Q: What surface does the binder cover on this target, a bacterial flavodoxin?

Target sequence: MTLAKIVYASMTGNTEEIADIVSEAFENLNIEVEIDECTQVDAEDFEAADICVVATYTYGEGDLPDEIVDFYEELQELDLSGKVYGVCGSGDTFYEQYCKSVDDFDSAFTKTGASKGAENVKVEMAAEEEDIENLEAFAKKLVEAAS

Starting binder: GPSPEEVAEFRARVRLVIRLMKKLGMRGYLKEFVKIFGGPKAAEDPELRRELVELSEILERRLKALQ

The predicted pose of the binder on its target:
Amino acid sequence: MTLAKIVYASMTGNTEEIADIVSEAFENLNIEVEIDECTQVDAEDFEAADICVVATYTYGEGDLPDEIVDFYEELQELDLSGKVYGVCGSGDTFYEQYCKSVDDFDSAFTKTGASKGAENVKVEMAAEEEDIENLEAFAKKLVEAAS
Amino acid sequence: GPSPEEVAEFRARVRLVIRLMKKLGMRGYLKEFVKIFGGPKAAEDPELRRELVELSEILERRLKALQ
């Protein structure tokens, strides 16, 4: 059975909601899913998964959330060859560095040897109906890539 | 309010405390700790700045005592 693992950082609940939408989409596709807030797991836990997902938010200056910095640094050192990854998150288009943390994690995953399974999904603030549809399509593409 | 340098020092200390709590088996406190101390806005509160320094010093001493 294919296992997806979702790790998220969330301050206001917006990114947790994004992670929940992706988790539910995996469940609807009959994929086993584990979802955890980033301080509760280690990057090495991705080694047990077939599909690796990070959902992150970005501060206005393009900074990673403080709570996920160590996870990000540890992730880059893993060998995740043969696995599929996807990255999503929330941000504010007011800032020039819109969802930069999503791009940073995409780059970190490329260093691991994992294959990108879907385009990044960047949500402005809280997810709306179009964002939900995009996140559902994102999950579906990840499952297809891992098949 | 604090300078950009003081904000950066505060945020670096938040990351240090997170690392110390993980090493000490205190992950159960991390979600609430991050809600209070996470992000640059928390650095604007002088009480939080003082409490963060004191907390990091306490945790460092506890970790050294285990080593």

A: It covers an acidic patch of helices and loops, including the target's D42, D63, D66, E67 and D70, with T39 and the aromatic Y59 alongside. The binder meets it with its first two helices and the following loop. All structures and binding outcomes here are computed, with no experimental test.

Q: Each variant makes replacements in the best binder so far, the parent. What happens with R11I and R27P?

A: Predicted binding is far weaker. In the parent, R11 on helix 1 forms salt bridges with the target's D63 and D66, while R27 on helix 2 pairs with the target's D42. Both charges disappear, and proline can disrupt a helix. The variant has no reliable placement, and either replacement could be responsible.

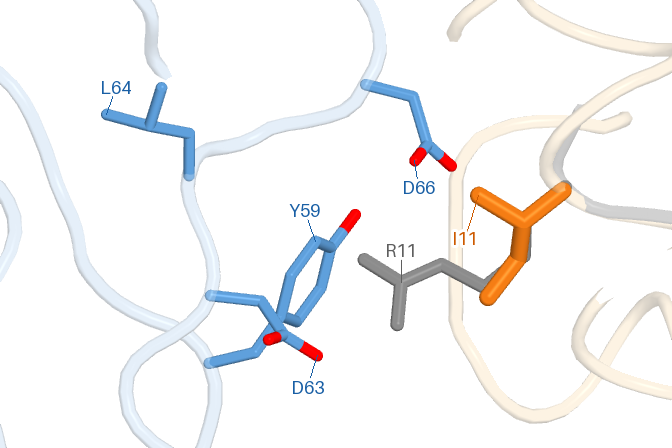
R11I is overlaid on the parent's pose near the target's Y59, D63, L64 and D66, with the old side chain gray, the new one orange and target residues blue. These views use one predicted model apiece and draw its polar contacts as dashes; the description keeps to bonds found in a majority of the models.

Q: What about L30W with G38I?

A: The modelled interface deteriorates sharply. L30 on helix 2 rests against the target's T39, and G38 in the loop grazes the target's M11, Y59 and D66. The larger side chains may not fit, but the binder's position becomes too uncertain to tell.

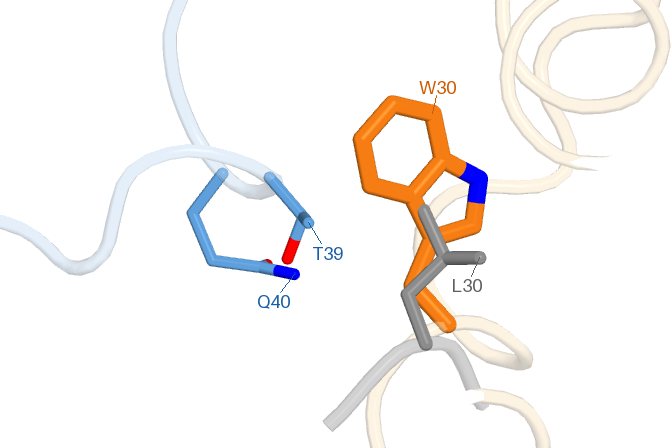
L30W is shown with the target's T39 and Q40.

Q: And A43H, in the loop?

A: This variant is predicted to bind better and becomes the parent. A43 has no consistent contact, whereas H43 brushes the target's Y59, and the binder's P40 eases away from that ring. Such light contacts do not clearly explain the gain.

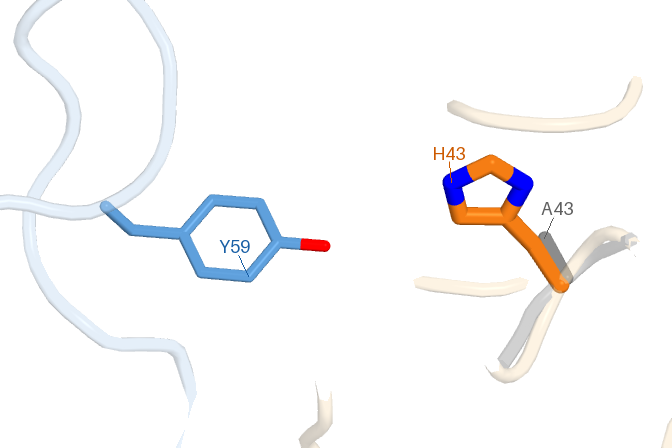
A43H is shown with the target's Y59.

Q: How do R11H and V14R fare, both on helix 1?

A: They score far below the parent. H11 hydrogen-bonds to the target's D66 but gives up both salt bridges. R14, replacing a valine that hardly reaches the target, bridges to D66 and hydrogen-bonds to Y59. Neither reaches the target's D63, so a nearby arginine apparently cannot stand in for R11, though the two effects are not separated.

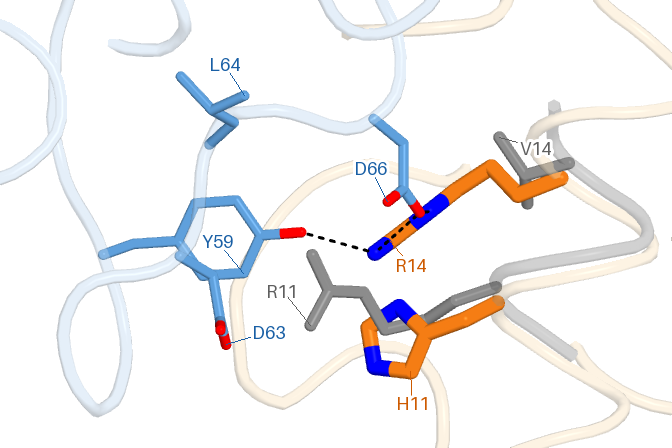
R11H and V14R appear with the target's Y59, D63, L64 and D66.

Q: What comes of R15N with P40E?

A: The modelled interaction gets much weaker. On helix 1, N15 stays against the target's V69 but lacks R15's salt bridge to D66. In the loop, E40 lies more fully against the target's Y59 than proline does and hydrogen-bonds to the G60 backbone. Losing a positive charge over an acidic patch is the likelier cause.

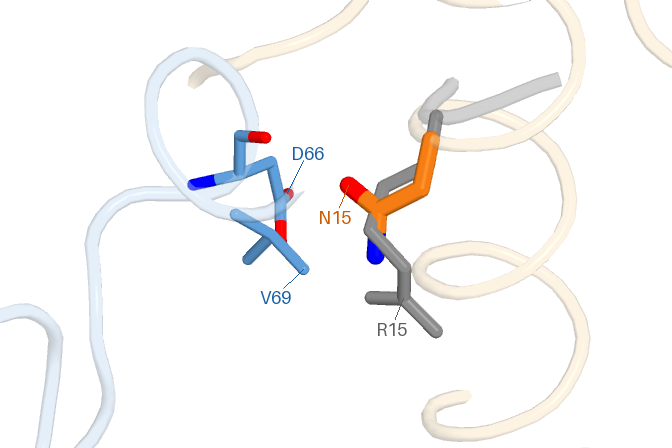
R15N is shown with the target's D66 and V69.

Q: And V14F by itself?

A: Predicted binding is essentially unchanged, so the parent stays. The larger ring lies against the target's D66 and E67, while the binder's R11 loses some contact with D63 and its hydrogen bond to the target's L64 backbone. Gains and losses may cancel.

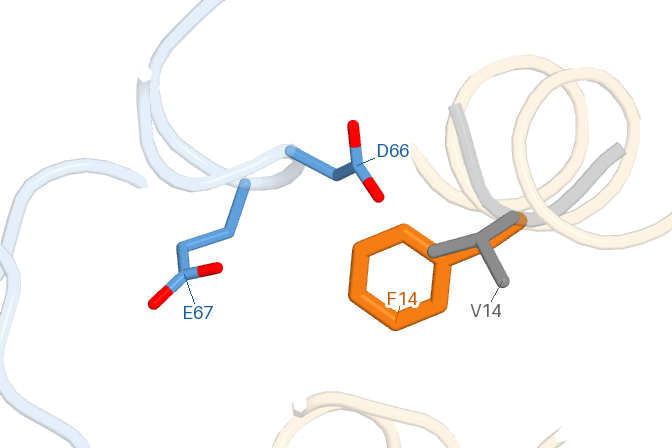
V14F appears with the target's D66 and E67.

Q: What about I36K with P40E?

A: The modelled interface improves, and both are carried forward. Position 36 on helix 2 makes no lasting contact with either residue, while E40 turns a glancing touch on the target's Y59 into real packing. That suggests E40 helps, although lysine's charge could also suit this acidic target.

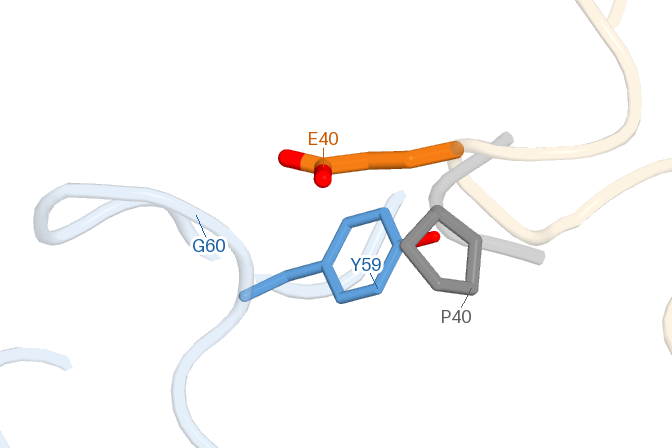
P40E is shown with the target's Y59 and G60.

Q: How about E51Q and S56A?

A: The variant scores about level with the parent and is not kept. Both positions are on helix 3, with no regular target contact before or after.

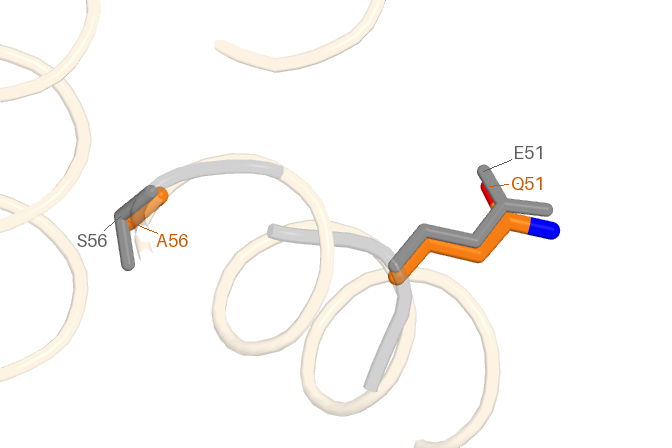
E51Q and S56A are shown, with no target residue close enough to draw.

Q: What do G1P and E40P do?

A: The pair is predicted to bind worse. Position 1 stays clear of the target, and position 40 lies against the target's Y59 as either glutamate or proline. These contacts leave the decline unexplained.

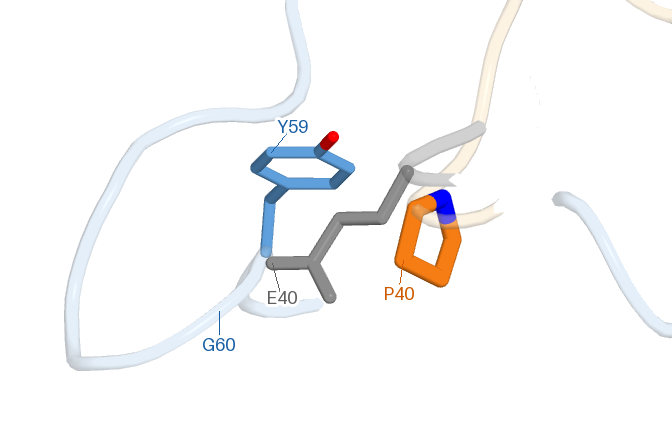
E40P appears with the target's Y59 and G60.

Q: And R11K?

A: Predicted binding is much weaker, even with the charge preserved. K11 keeps the salt bridge to the target's D66 but loses the one to D63 and the hydrogen bond to the L64 backbone. Arginine's broad guanidinium group can engage two carboxylates at once, which lysine's single amine apparently cannot do here.

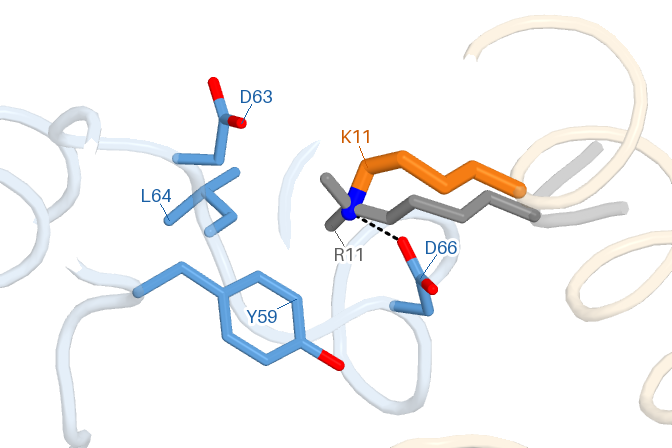
R11K is shown with the target's Y59, D63, L64 and D66.

Q: What follows from G25K with L66A?

A: The modelled interaction holds about steady, and the parent is retained. Neither the binder's loop position 25 nor its helix 3 position 66 engages the target, before or after. Extra positive charge is evidently no guarantee of a gain.

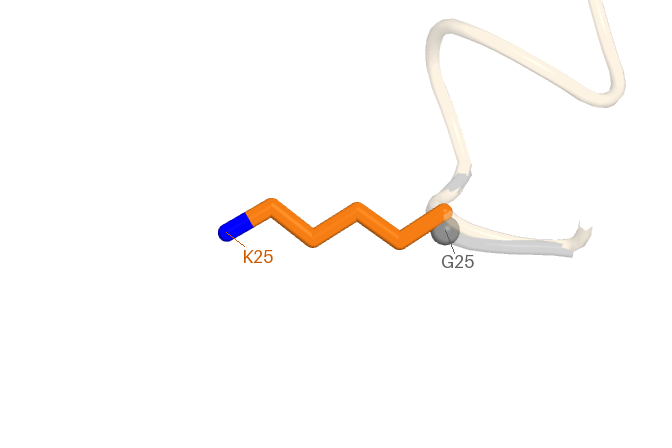
G25K is shown, with no target residue near enough to include.

Q: How does R11T fare?

A: It scores far below the parent. Short, neutral threonine only skims the target's D66, and both salt bridges vanish. The binder's R15 also loses its packing against D66, so the disturbance seems to spread along helix 1.

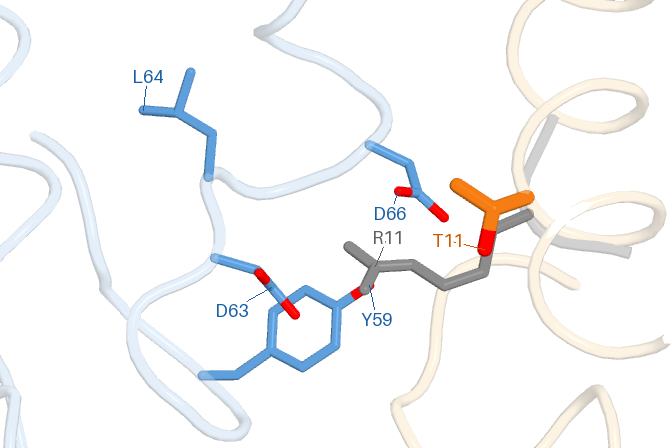
R11T appears with the target's Y59, D63, L64 and D66.

Q: What about V14F together with L48I?

A: Predicted binding is stronger, making this the new parent. F14 again lies against the target's D66 and E67, while position 48 on helix 3 remains out of contact. The binder's R11 and R27 lose hydrogen bonds to the target's backbone at L64 and V41, respectively. Since V14F alone makes no clear difference in an earlier parent, the gain may depend on L48I or on the replacements adopted in between.

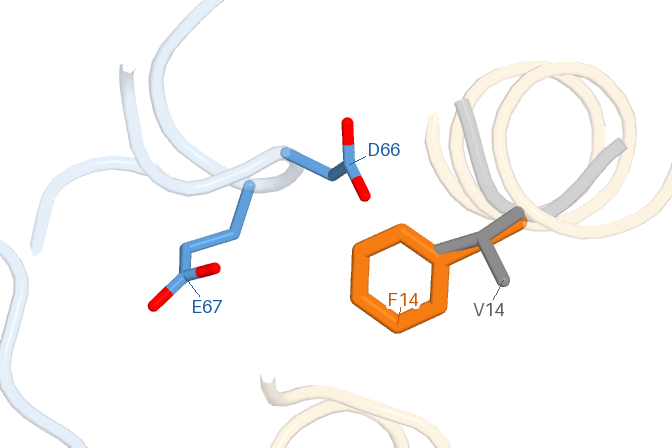
V14F is shown beside the target's D66 and E67.

Q: And G39Y with E40V, in the loop?

A: The modelled interface deteriorates. G39 lightly touches the target's M11 and Y59, and tyrosine keeps only the touch on M11. V40 still meets Y59 but cannot make glutamate's hydrogen bond to the target's G60 backbone. That loss, or reduced loop flexibility, could account for the result.

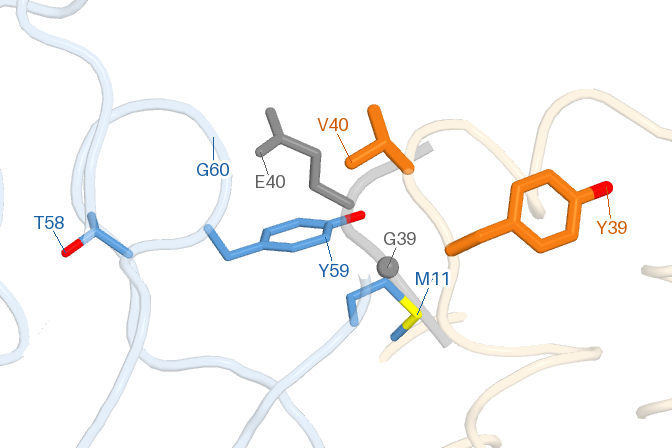
E40V and G39Y appear with the target's M11, T58, Y59 and G60.

Q: What does R19H do?

A: It is predicted to bind worse. R19 on helix 1 forms a salt bridge with the target's D70, whereas the shorter, mostly neutral histidine makes no stable contact. The binder's R15 picks up D70, apparently without making up the loss.

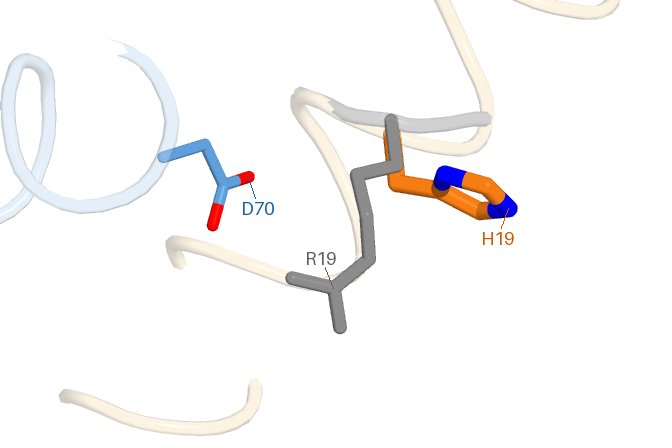
R19H is shown with the target's D70.

Q: And E40P alone?

A: The modelled interaction gets far weaker. Proline still sits against the target's Y59, but the hydrogen bond to the G60 backbone is gone. This isolates position 40 and suggests that, in this parent, covering the ring is not enough without glutamate's polar contact or freer backbone.

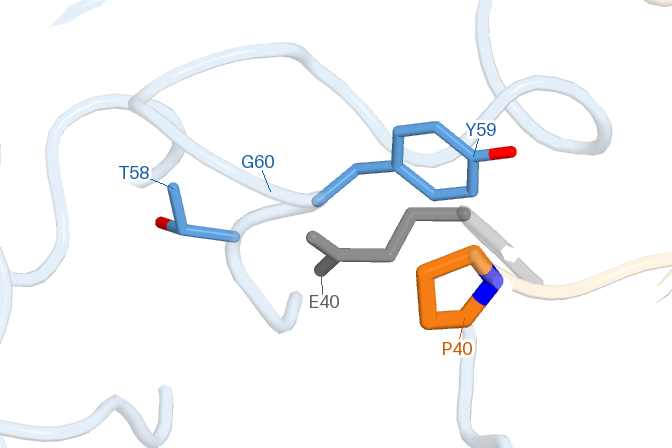
E40P appears beside the target's T58, Y59 and G60.

Q: How about R11L with I18H?

A: The variant scores far below the parent. Leucine cannot make R11's salt bridges to the target's D63 and D66, and histidine replaces a helix 1 isoleucine that rests against the target's E67. No dependable pose emerges. The result fits the other losses of R11, though I18H may contribute.

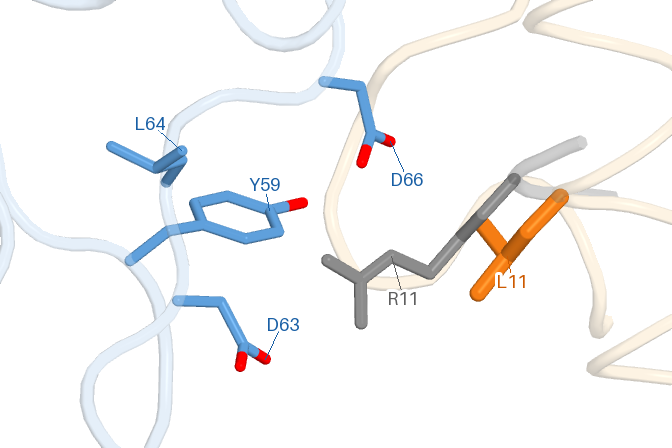
R11L is shown with the target's Y59, D63, L64 and D66.

Q: And I18H with K31E?

A: Predicted binding weakens greatly. H18 trades isoleucine's packing for faint touches on the target's T39, E67 and D70. On helix 2, E31 lies against the target's E37 and Q40 as lysine does, but now puts a negative charge beside E37. Repulsion and looser packing may both matter.

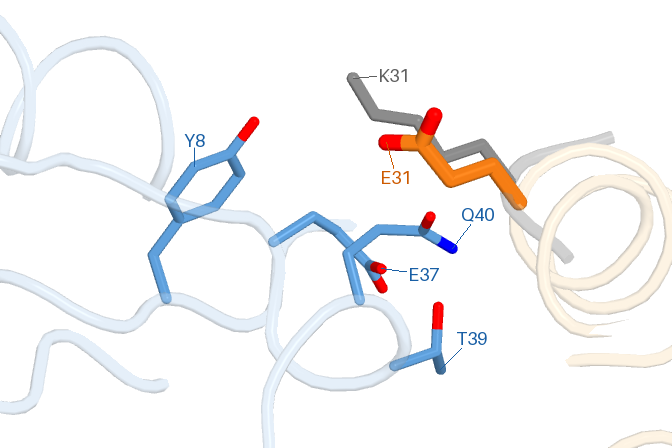
K31E appears with the target's Y8, E37, T39 and Q40.

Q: Which design comes out best overall?

A: The one carrying V14F, I36K, P40E, A43H and L48I. It is predicted to bind far better than the start, with a confidently modelled interface.

Final binder: GPSPEEVAEFRARFRLVIRLMKKLGMRGYLKEFVKKFGGEKAHEDPEIRRELVELSEILERRLKALQ

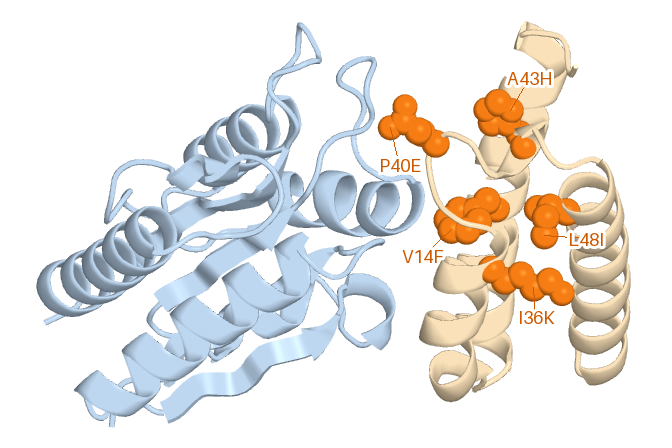
The final complex shows the target in pale blue and the binder in pale orange, with side chains that differ from the start as orange spheres.

Q: What does this target want from a binder?

A: The predictions favor arginines placed to meet its acids, above all the binder's R11, which spans the target's D63 and D66. The binder's R19 pairs with D70, and its R15 and R27 lie at D66 and D42, though those two are never replaced alone.

At the target's Y59 and G60, the predictions favor glutamate at binder position 40, which both packs and hydrogen-bonds. The best design also sets hydrophobic F14, I18 and V34 against the target's E67, and L30 against its T39.

They argue against replacing R11, even with lysine, and against histidine at binder position 19 or proline at 40. Paired replacements suggest, less firmly, avoiding bulk at binder positions 30, 38 and 39, histidine at 18, and negative charge at 31, beside the target's E37.